# Minibinder variants against an Activator of Hsp90 ATPase homologue

The target was an Activator of Hsp90 ATPase homologue 1/2-like C-terminal domain-containing protein, possibly a single domain of it. Its site comprised a helix face, aromatic strand residues and surrounding loops.

Target sequence: MSEASVQVTVSALVRAPVESAWEHWTTPASITQWNAASDDWHTTKATNDLQVGGQFSSTMAAKDDSASFEFSGTYTAVEPLKRIEYVLDDHRRVSITFTASSDAETLIEETFDTEATHTVEQQRSGWQAIMDNYKKFTEAQQ

Starting 85-residue minibinder: MNFKKLIEVAKKDPKILKKYKKLIKYELKSEELEKKNGGYVDPDYLDDFFPGSSFYFEQYLQSASIKELEKALKELEEVEKELNQ

This is the structural model for those sequences.
Amino acid sequence: MSEASVQVTVSALVRAPVESAWEHWTTPASITQWNAASDDWHTTKATNDLQVGGQFSSTMAAKDDSASFEFSGTYTAVEPLKRIEYVLDDHRRVSITFTASSDAETLIEETFDTEATHTVEQQRSGWQAIMDNYKKFTEAQQ
Amino acid sequence: MNFKKLIEVAKKDPKILKKYKKLIKYELKSEELEKKNGGYVDPDYLDDFFPGSSFYFEQYLQSASIKELEKALKELEEVEKELNQ
């Protein structure tokens, strides 16, 4: 049996209606606001063709202009207001679910394949930090 | 993959030079330990790692070959030698 990658789930309970949570997760103008909230990196561009077989891409750049890379993938499932799945260009799978816990609150769960070069905890911490930025941004839009 | 922009920024700021050397050394060590350990990085090597900024830089470095990383480290070491003259 081939070795399977470890999967990790990060989550946030977002004080926003599911429609708003979905909008801010999927809209390029929102993505550039929340997906680059570290002291020394930012997202300078985002594109998103939100349909099965469509591609997304975010240009991640160091603020000191020393480095940049594309974070890109291809959608494998899109269920509006409920579920997104995609495969990253390096073949790691990602699944995101949106669950309205009330008219004003949404649970977002993101499950991803880990890569082998860094510890599971390093990866979990980084993905959770981005999720926390998304939560902060989305709640501020209410 | 080339590191021309990274080298140019490092030439201008010794603090950035030190940071990039450490991050590239970490990535090279991670590749070495993965080969020996069947895919796991020893977290003790990370004890002076810079939290928060490393996640994105690790994503950037993942696409580089060991040869590219070694070349970049050698160039950064040469820059450091010249700055210390």

All complexes were modelled, and all outcomes were predicted from them rather than measured. Each variant was built on and compared with the reference, the best design so far.

## Pro50, Val52 and Phe56

With proline in place of Phe50, valine in place of Gly52 and phenylalanine in place of Tyr56, the binder ranked far higher than the start and became the reference. Loop residue Val52 reached target Ser125, while Pro50 grazed target Gln122. In helix 3, Phe56 lost tyrosine's hydrogen bond to the target's Asn35 backbone but added packing on target Asn35, Ala36 and Ala37. The extra packing may have helped, though no edit was isolated.

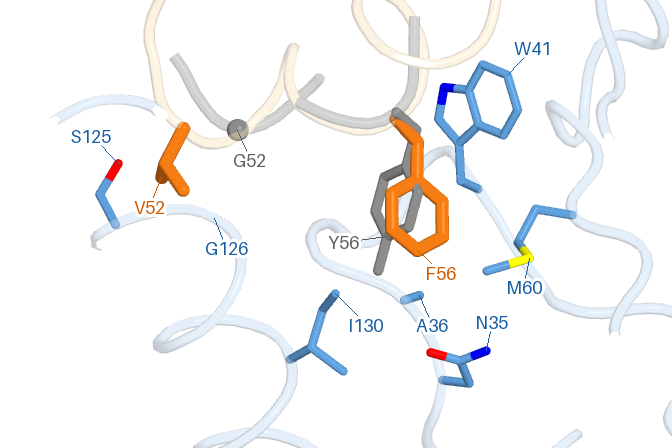
Phe56 and Val52 near target Trp41 and Ser125, with old side chains gray, new ones orange and target residues blue. Dashes in these pictures mark polar contacts in a single prediction; the text counts only contacts that most of the models share.

## Met58

Methionine in place of Glu58 ranked higher and was kept. This helix 3 position gave up a hydrogen bond to target Gln122 and now only brushed target His118, while binder Glu31 and Glu34 gained contacts with target Thr117. Removing a charge from the interface may have lowered the cost of shedding water.

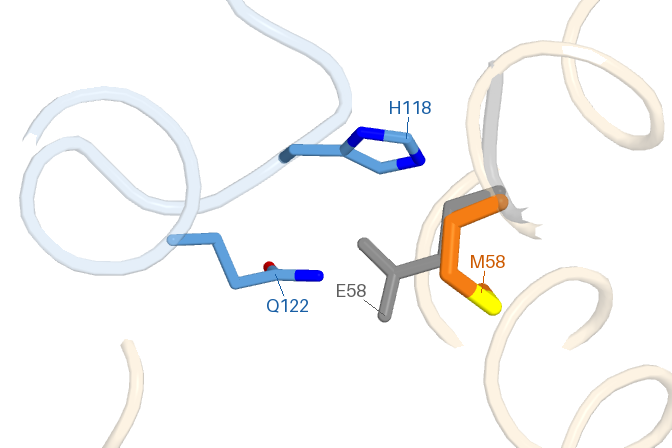
Methionine in place of Glu58, beside target His118 and Gln122.

## Lys16, Gln56 and His62

Lysine in place of Ile16, glutamine in place of Phe56 and histidine in place of Gln62 were together expected to give a stronger binder. Lys16, in helix 2, formed a salt bridge with target Asp64. Gln56 packed less widely but hydrogen-bonded to the target's Ala37 backbone, and His62 traded a hydrogen bond to target Glu115 for packing on target Thr117. All three were carried forward, their separate contributions unknown.

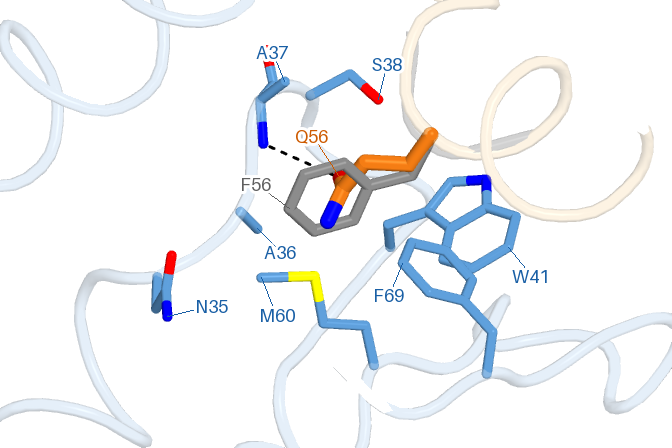
Glutamine in place of Phe56, among target Ala37, Trp41 and Phe69.

## Gln30, Val40 and Leu55

The variant with glutamine in place of Ser30, valine in place of Tyr40 and leucine in place of Phe55 ranked far lower. Valine could not reproduce loop residue Tyr40's hydrogen bonds to target Val6 and Thr114. Leu55, in helix 3, left target Ala37, Gly126 and Trp127, and Gln30 scarcely met target Thr117. Either aromatic loss could have been costly.

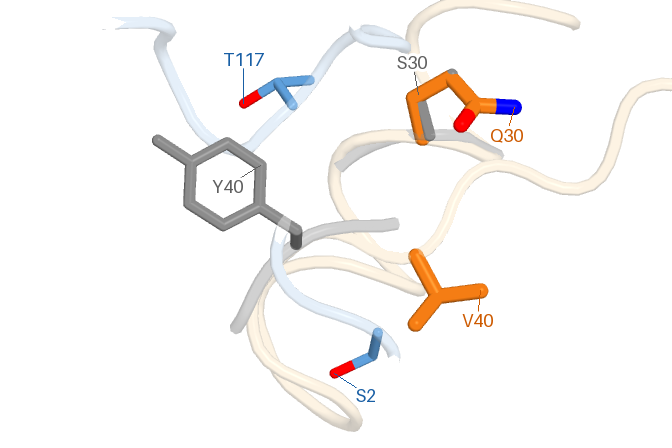
Val40 and Gln30 with target Ser2 and Thr117, the old binder overlaid on the new pose.

## Ala34, Ile49 and Glu57

Alanine in place of Glu34, isoleucine in place of Phe49 and glutamate in place of Phe57 ranked higher, making a new reference. Glu57, in helix 3, hydrogen-bonded to target Trp41, whose indole NH suits a carboxylate. Loop position 49 shifted from target Thr119 to Gln122. Together these may have outweighed the hydrogen bond that position 34 lost to target Thr117.

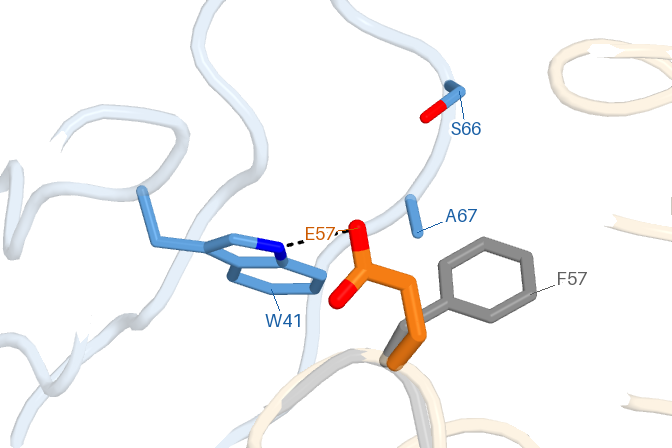
Glutamate in place of Phe57, near target Trp41 and Ala67.

## Met55

Methionine in place of Phe55 was expected to make a weaker binder. It retained target Ala37 and Gly126 but exchanged Trp127 for Ile130. A flat ring probably fitted better over the helix surface left open by glycine.

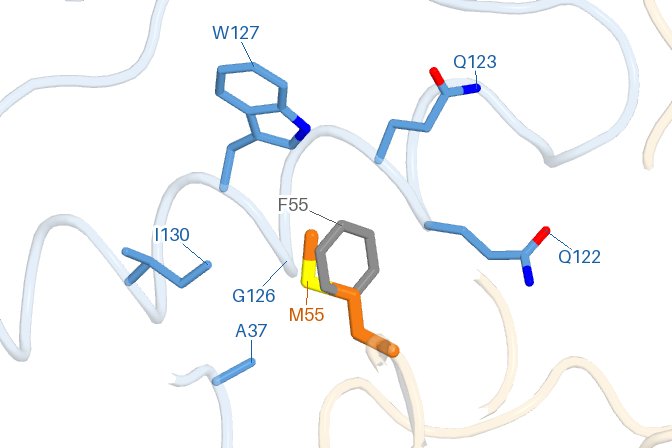
Methionine in place of Phe55, by target Gly126, Trp127 and Ile130.

## Val56

With valine in place of Gln56, the design ranked lower. Valine packed against target Trp41, Met60 and Phe69 but lost Ala36 and the hydrogen bond to Ala37, suggesting that a short, nonpolar side chain served only part of this pocket.

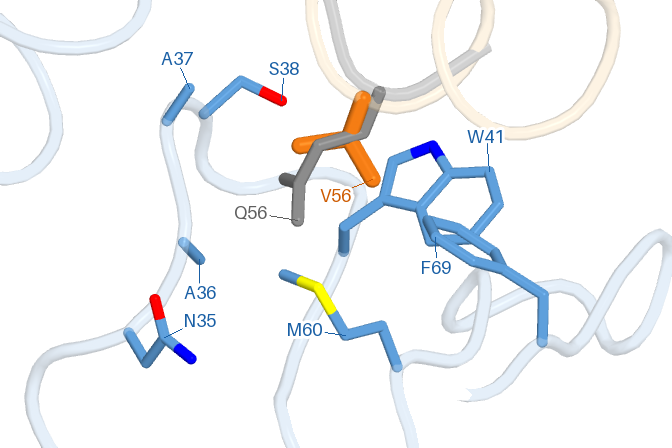
Valine in place of Gln56, among target Ala37, Trp41 and Met60.

## Asp26, Gln50 and Phe60

Aspartate in place of Tyr26, glutamine in place of Pro50 and phenylalanine in place of Tyr60 ranked far lower. Asp26, in helix 2, lost target Gln122, which position 50 still only skimmed. Phe60, in helix 3, swapped target Ser68 for Trp41. Binder Tyr40 and Val41 also lost hydrogen bonds, so the damage may have spread beyond the edits.

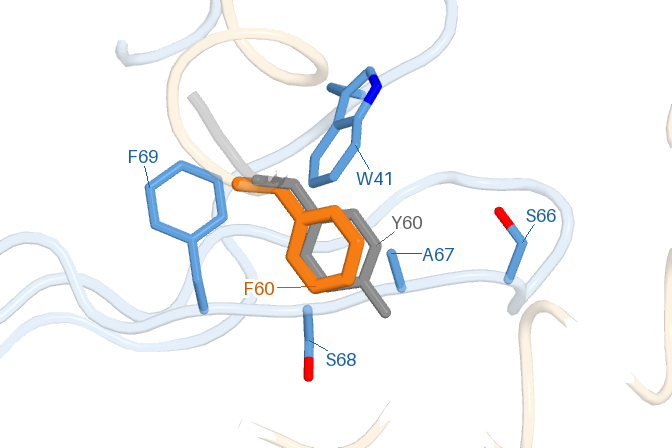
Phenylalanine in place of Tyr60, near target Trp41, Ser68 and Phe69.

## Glu26

Glutamate in place of Tyr26 gave an expected weaker binder. Like aspartate, it lost both packing and hydrogen bonding with target Gln122, and binder Tyr40 again loosened. An acid apparently could not substitute for the ring and its hydroxyl.

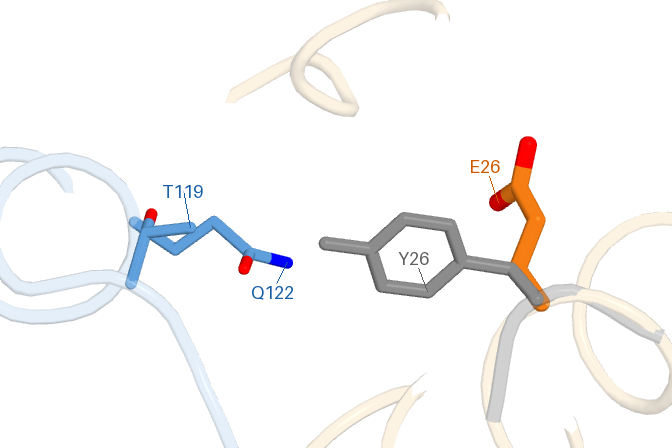
Glutamate in place of Tyr26, with target Thr119 and Gln122.

## Thr31

Threonine in place of Glu31 ranked about level with the reference and was not adopted. This helix 2 position's contact with target Thr117 faded, so that packing probably mattered little.

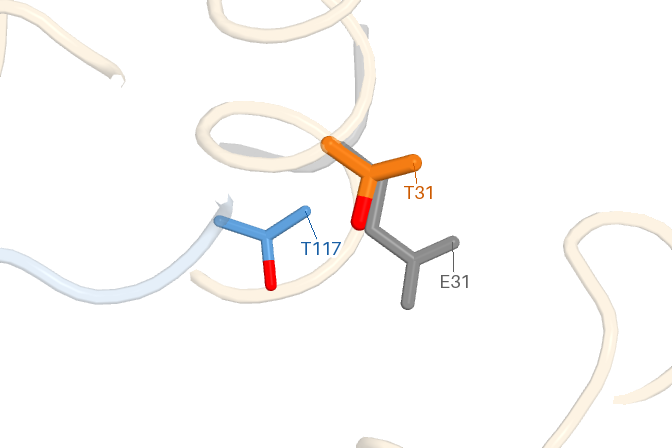
Threonine in place of Glu31, beside target Thr117.

## Asp27, Gly55 and Arg59

With aspartate in place of Glu27, glycine in place of Phe55 and arginine in place of Gln59, the binder was expected to be much weaker. Asp27 still hydrogen-bonded to target His118, and Arg59 still lay against target Phe69. Gly55 made no lasting contact and could have destabilized helix 3, making it the likeliest cause, though unproven.

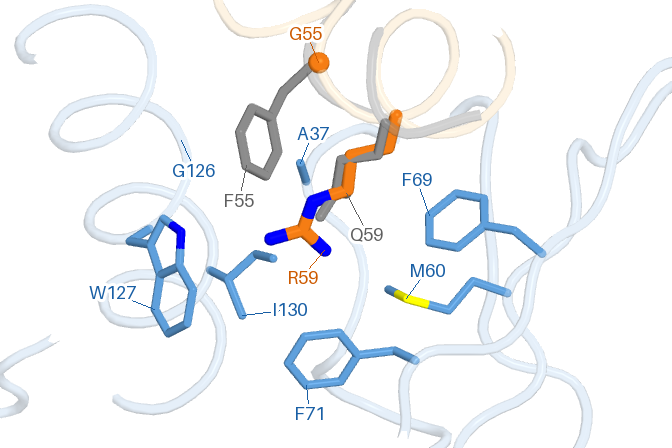
Gly55 and Arg59, with target Phe69, Gly126 and Trp127.

## Thr34

Threonine in place of Ala34 left the ranking essentially unchanged, and the reference stood. Thr34 packed against target Ala116 from helix 2, while binder Glu31 lost target Thr117, perhaps an even trade.

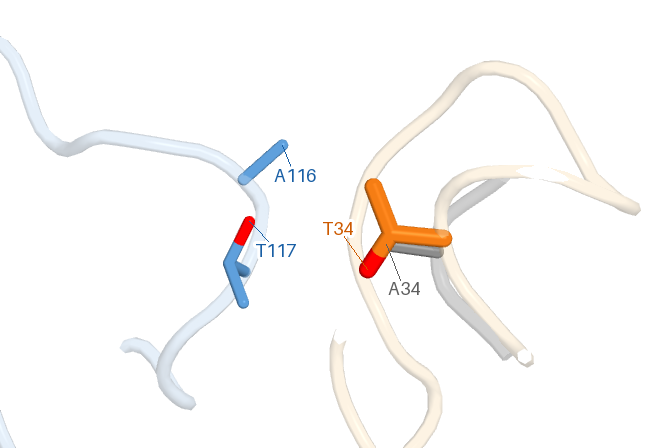
Threonine in place of Ala34, beside target Ala116 and Thr117.

## Arg16, Leu55 and Tyr62

Arginine in place of Lys16, leucine in place of Phe55 and tyrosine in place of His62 ranked far lower. Arg16 preserved the salt bridge and Leu55 kept phenylalanine's partners. Tyr62 lost target His118, and binder Lys5 lost its salt bridge to target Asp65. These modest changes did not readily explain so large a drop.

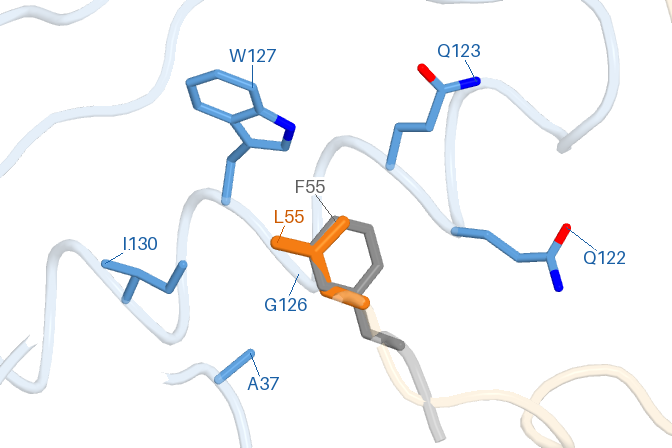
Leucine in place of Phe55, by target Ala37, Gly126 and Trp127.

## Lys9, Arg40 and Lys46

A variant carrying lysine in place of Val9, arginine in place of Tyr40 and lysine in place of Leu46 ranked lower. Lys9, in helix 1, gained a hydrogen bond to the target's Asp64 backbone, while loop residue Lys46 found no stable partner. Arg40 lost tyrosine's hydrogen bonds to the target backbone and much of its packing, plausibly the larger effect.

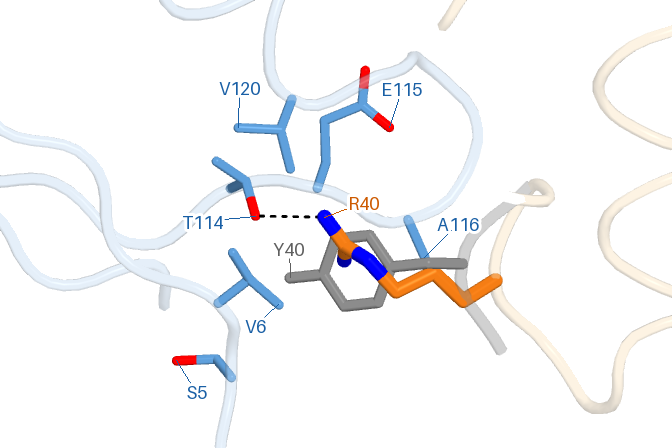
Arginine in place of Tyr40, near target Val6, Thr114 and Ala116.

## Gly56

Glycine in place of Gln56 was expected to yield a far weaker binder. The hydrogen bond to target Ala37 vanished, and only faint contact with target Trp41 and Phe69 remained. Valine had kept that packing and suffered less, suggesting that filling the pocket mattered.

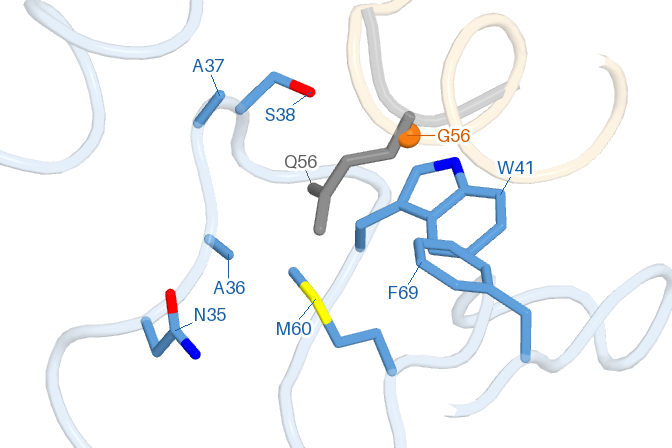
Glycine in place of Gln56, among target Ala37, Trp41 and Phe69.

## Ile27, Ser55 and Glu56

Together, isoleucine in place of Glu27, serine in place of Phe55 and glutamate in place of Gln56 ranked far lower. The binder could not be placed reliably, so its new contacts were unknown. Chemically, isoleucine could not keep the hydrogen bond to target His118, serine lacked the ring, and glutamate lacked glutamine's hydrogen-bond donor.

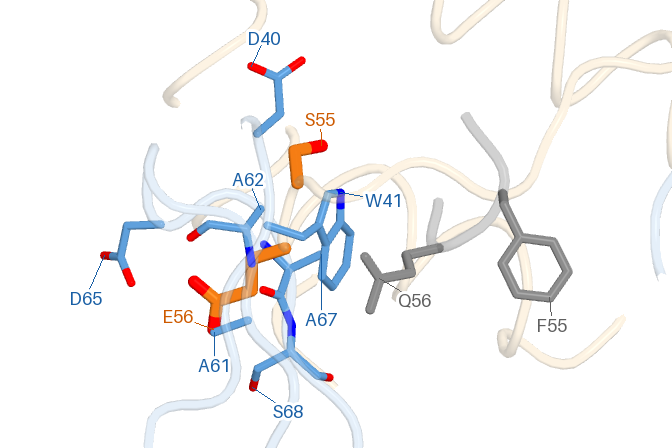
Glu56 and Ser55 with target Asp40, Trp41 and Ala67, the variant overlaid on the reference pose.

## Tyr53, Leu58 and Gln62

Tyrosine in place of Ser53, leucine in place of Met58 and glutamine in place of His62 produced an expected weaker binder. Tyr53 and Leu58 both settled against target Gln122 as binder Tyr26 and Ile49 lost their packing there, hinting at competition for one surface. Gln62 lost target Thr117.

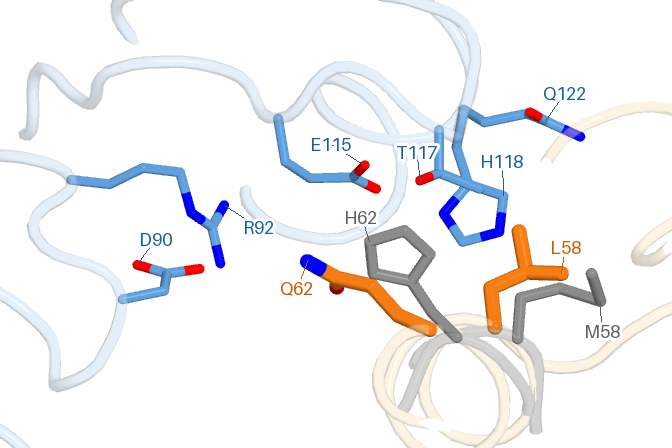
Gln62 and Leu58, near target Glu115, His118 and Gln122.

## Ala31, Asn53 and Gly55

With alanine in place of Glu31, asparagine in place of Ser53 and glycine in place of Phe55, the design ranked far lower. Ala31 and Asn53 gave up limited contacts, whereas Gly55 lost target Trp127 and hardly reached target Ala37 and Gly126. Binder Tyr40 also shed hydrogen bonds. The missing ring was again the main suspect.

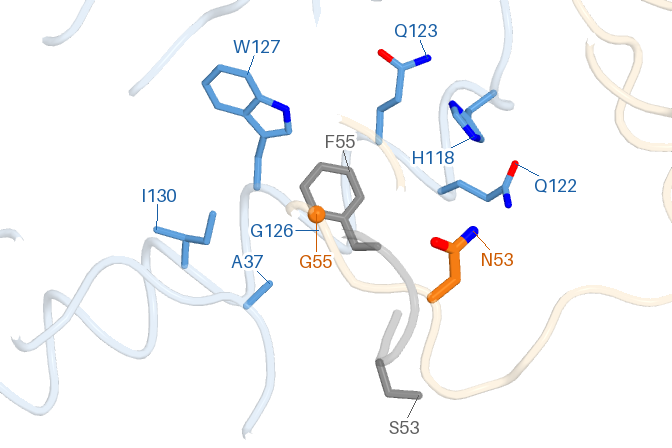
Gly55 and Asn53, with target Ala37, Gly126 and Trp127.

## The final design and the target's preferences

The best design was the reference formed by adding Ala34, Ile49 and Glu57 to the earlier Lys16, Pro50, Val52, Gln56, Met58 and His62. It ranked far higher than the start, with a confidently predicted interface.

Final sequence: MNFKKLIEVAKKDPKKLKKYKKLIKYELKSEELAKKNGGYVDPDYLDDIPPVSSFQEMQYLHSASIKELEKALKELEEVEKELNQ

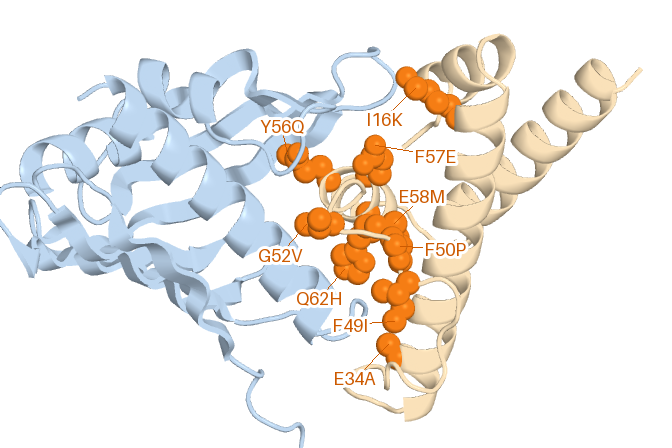
The final complex, with the target pale blue, the binder pale orange and side chains differing from the start as orange spheres.

The predictions favored an interface centred on binder helix 3: phenylalanine at 55 against target Gly126 and Trp127, and at 56 a side chain such as glutamine, able to pack on target Trp41 and Phe69 while reaching Ala37. They also favored tyrosine at 26 against target Gln122, and methionine over glutamate at 58.

On the evidence of combined edits only, they favored binder Tyr40 bridging target Val6 and Thr114, Val52 on target Ser125, Lys16 pairing with target Asp64, Glu57 bonding to target Trp41, and His62 beside target His118. Binder positions 31 and 34 tolerated threonine. The edits to avoid were acids at 26, valine or glycine at 56, and loss of the aromatic ring at 55 or, less certainly, at 40.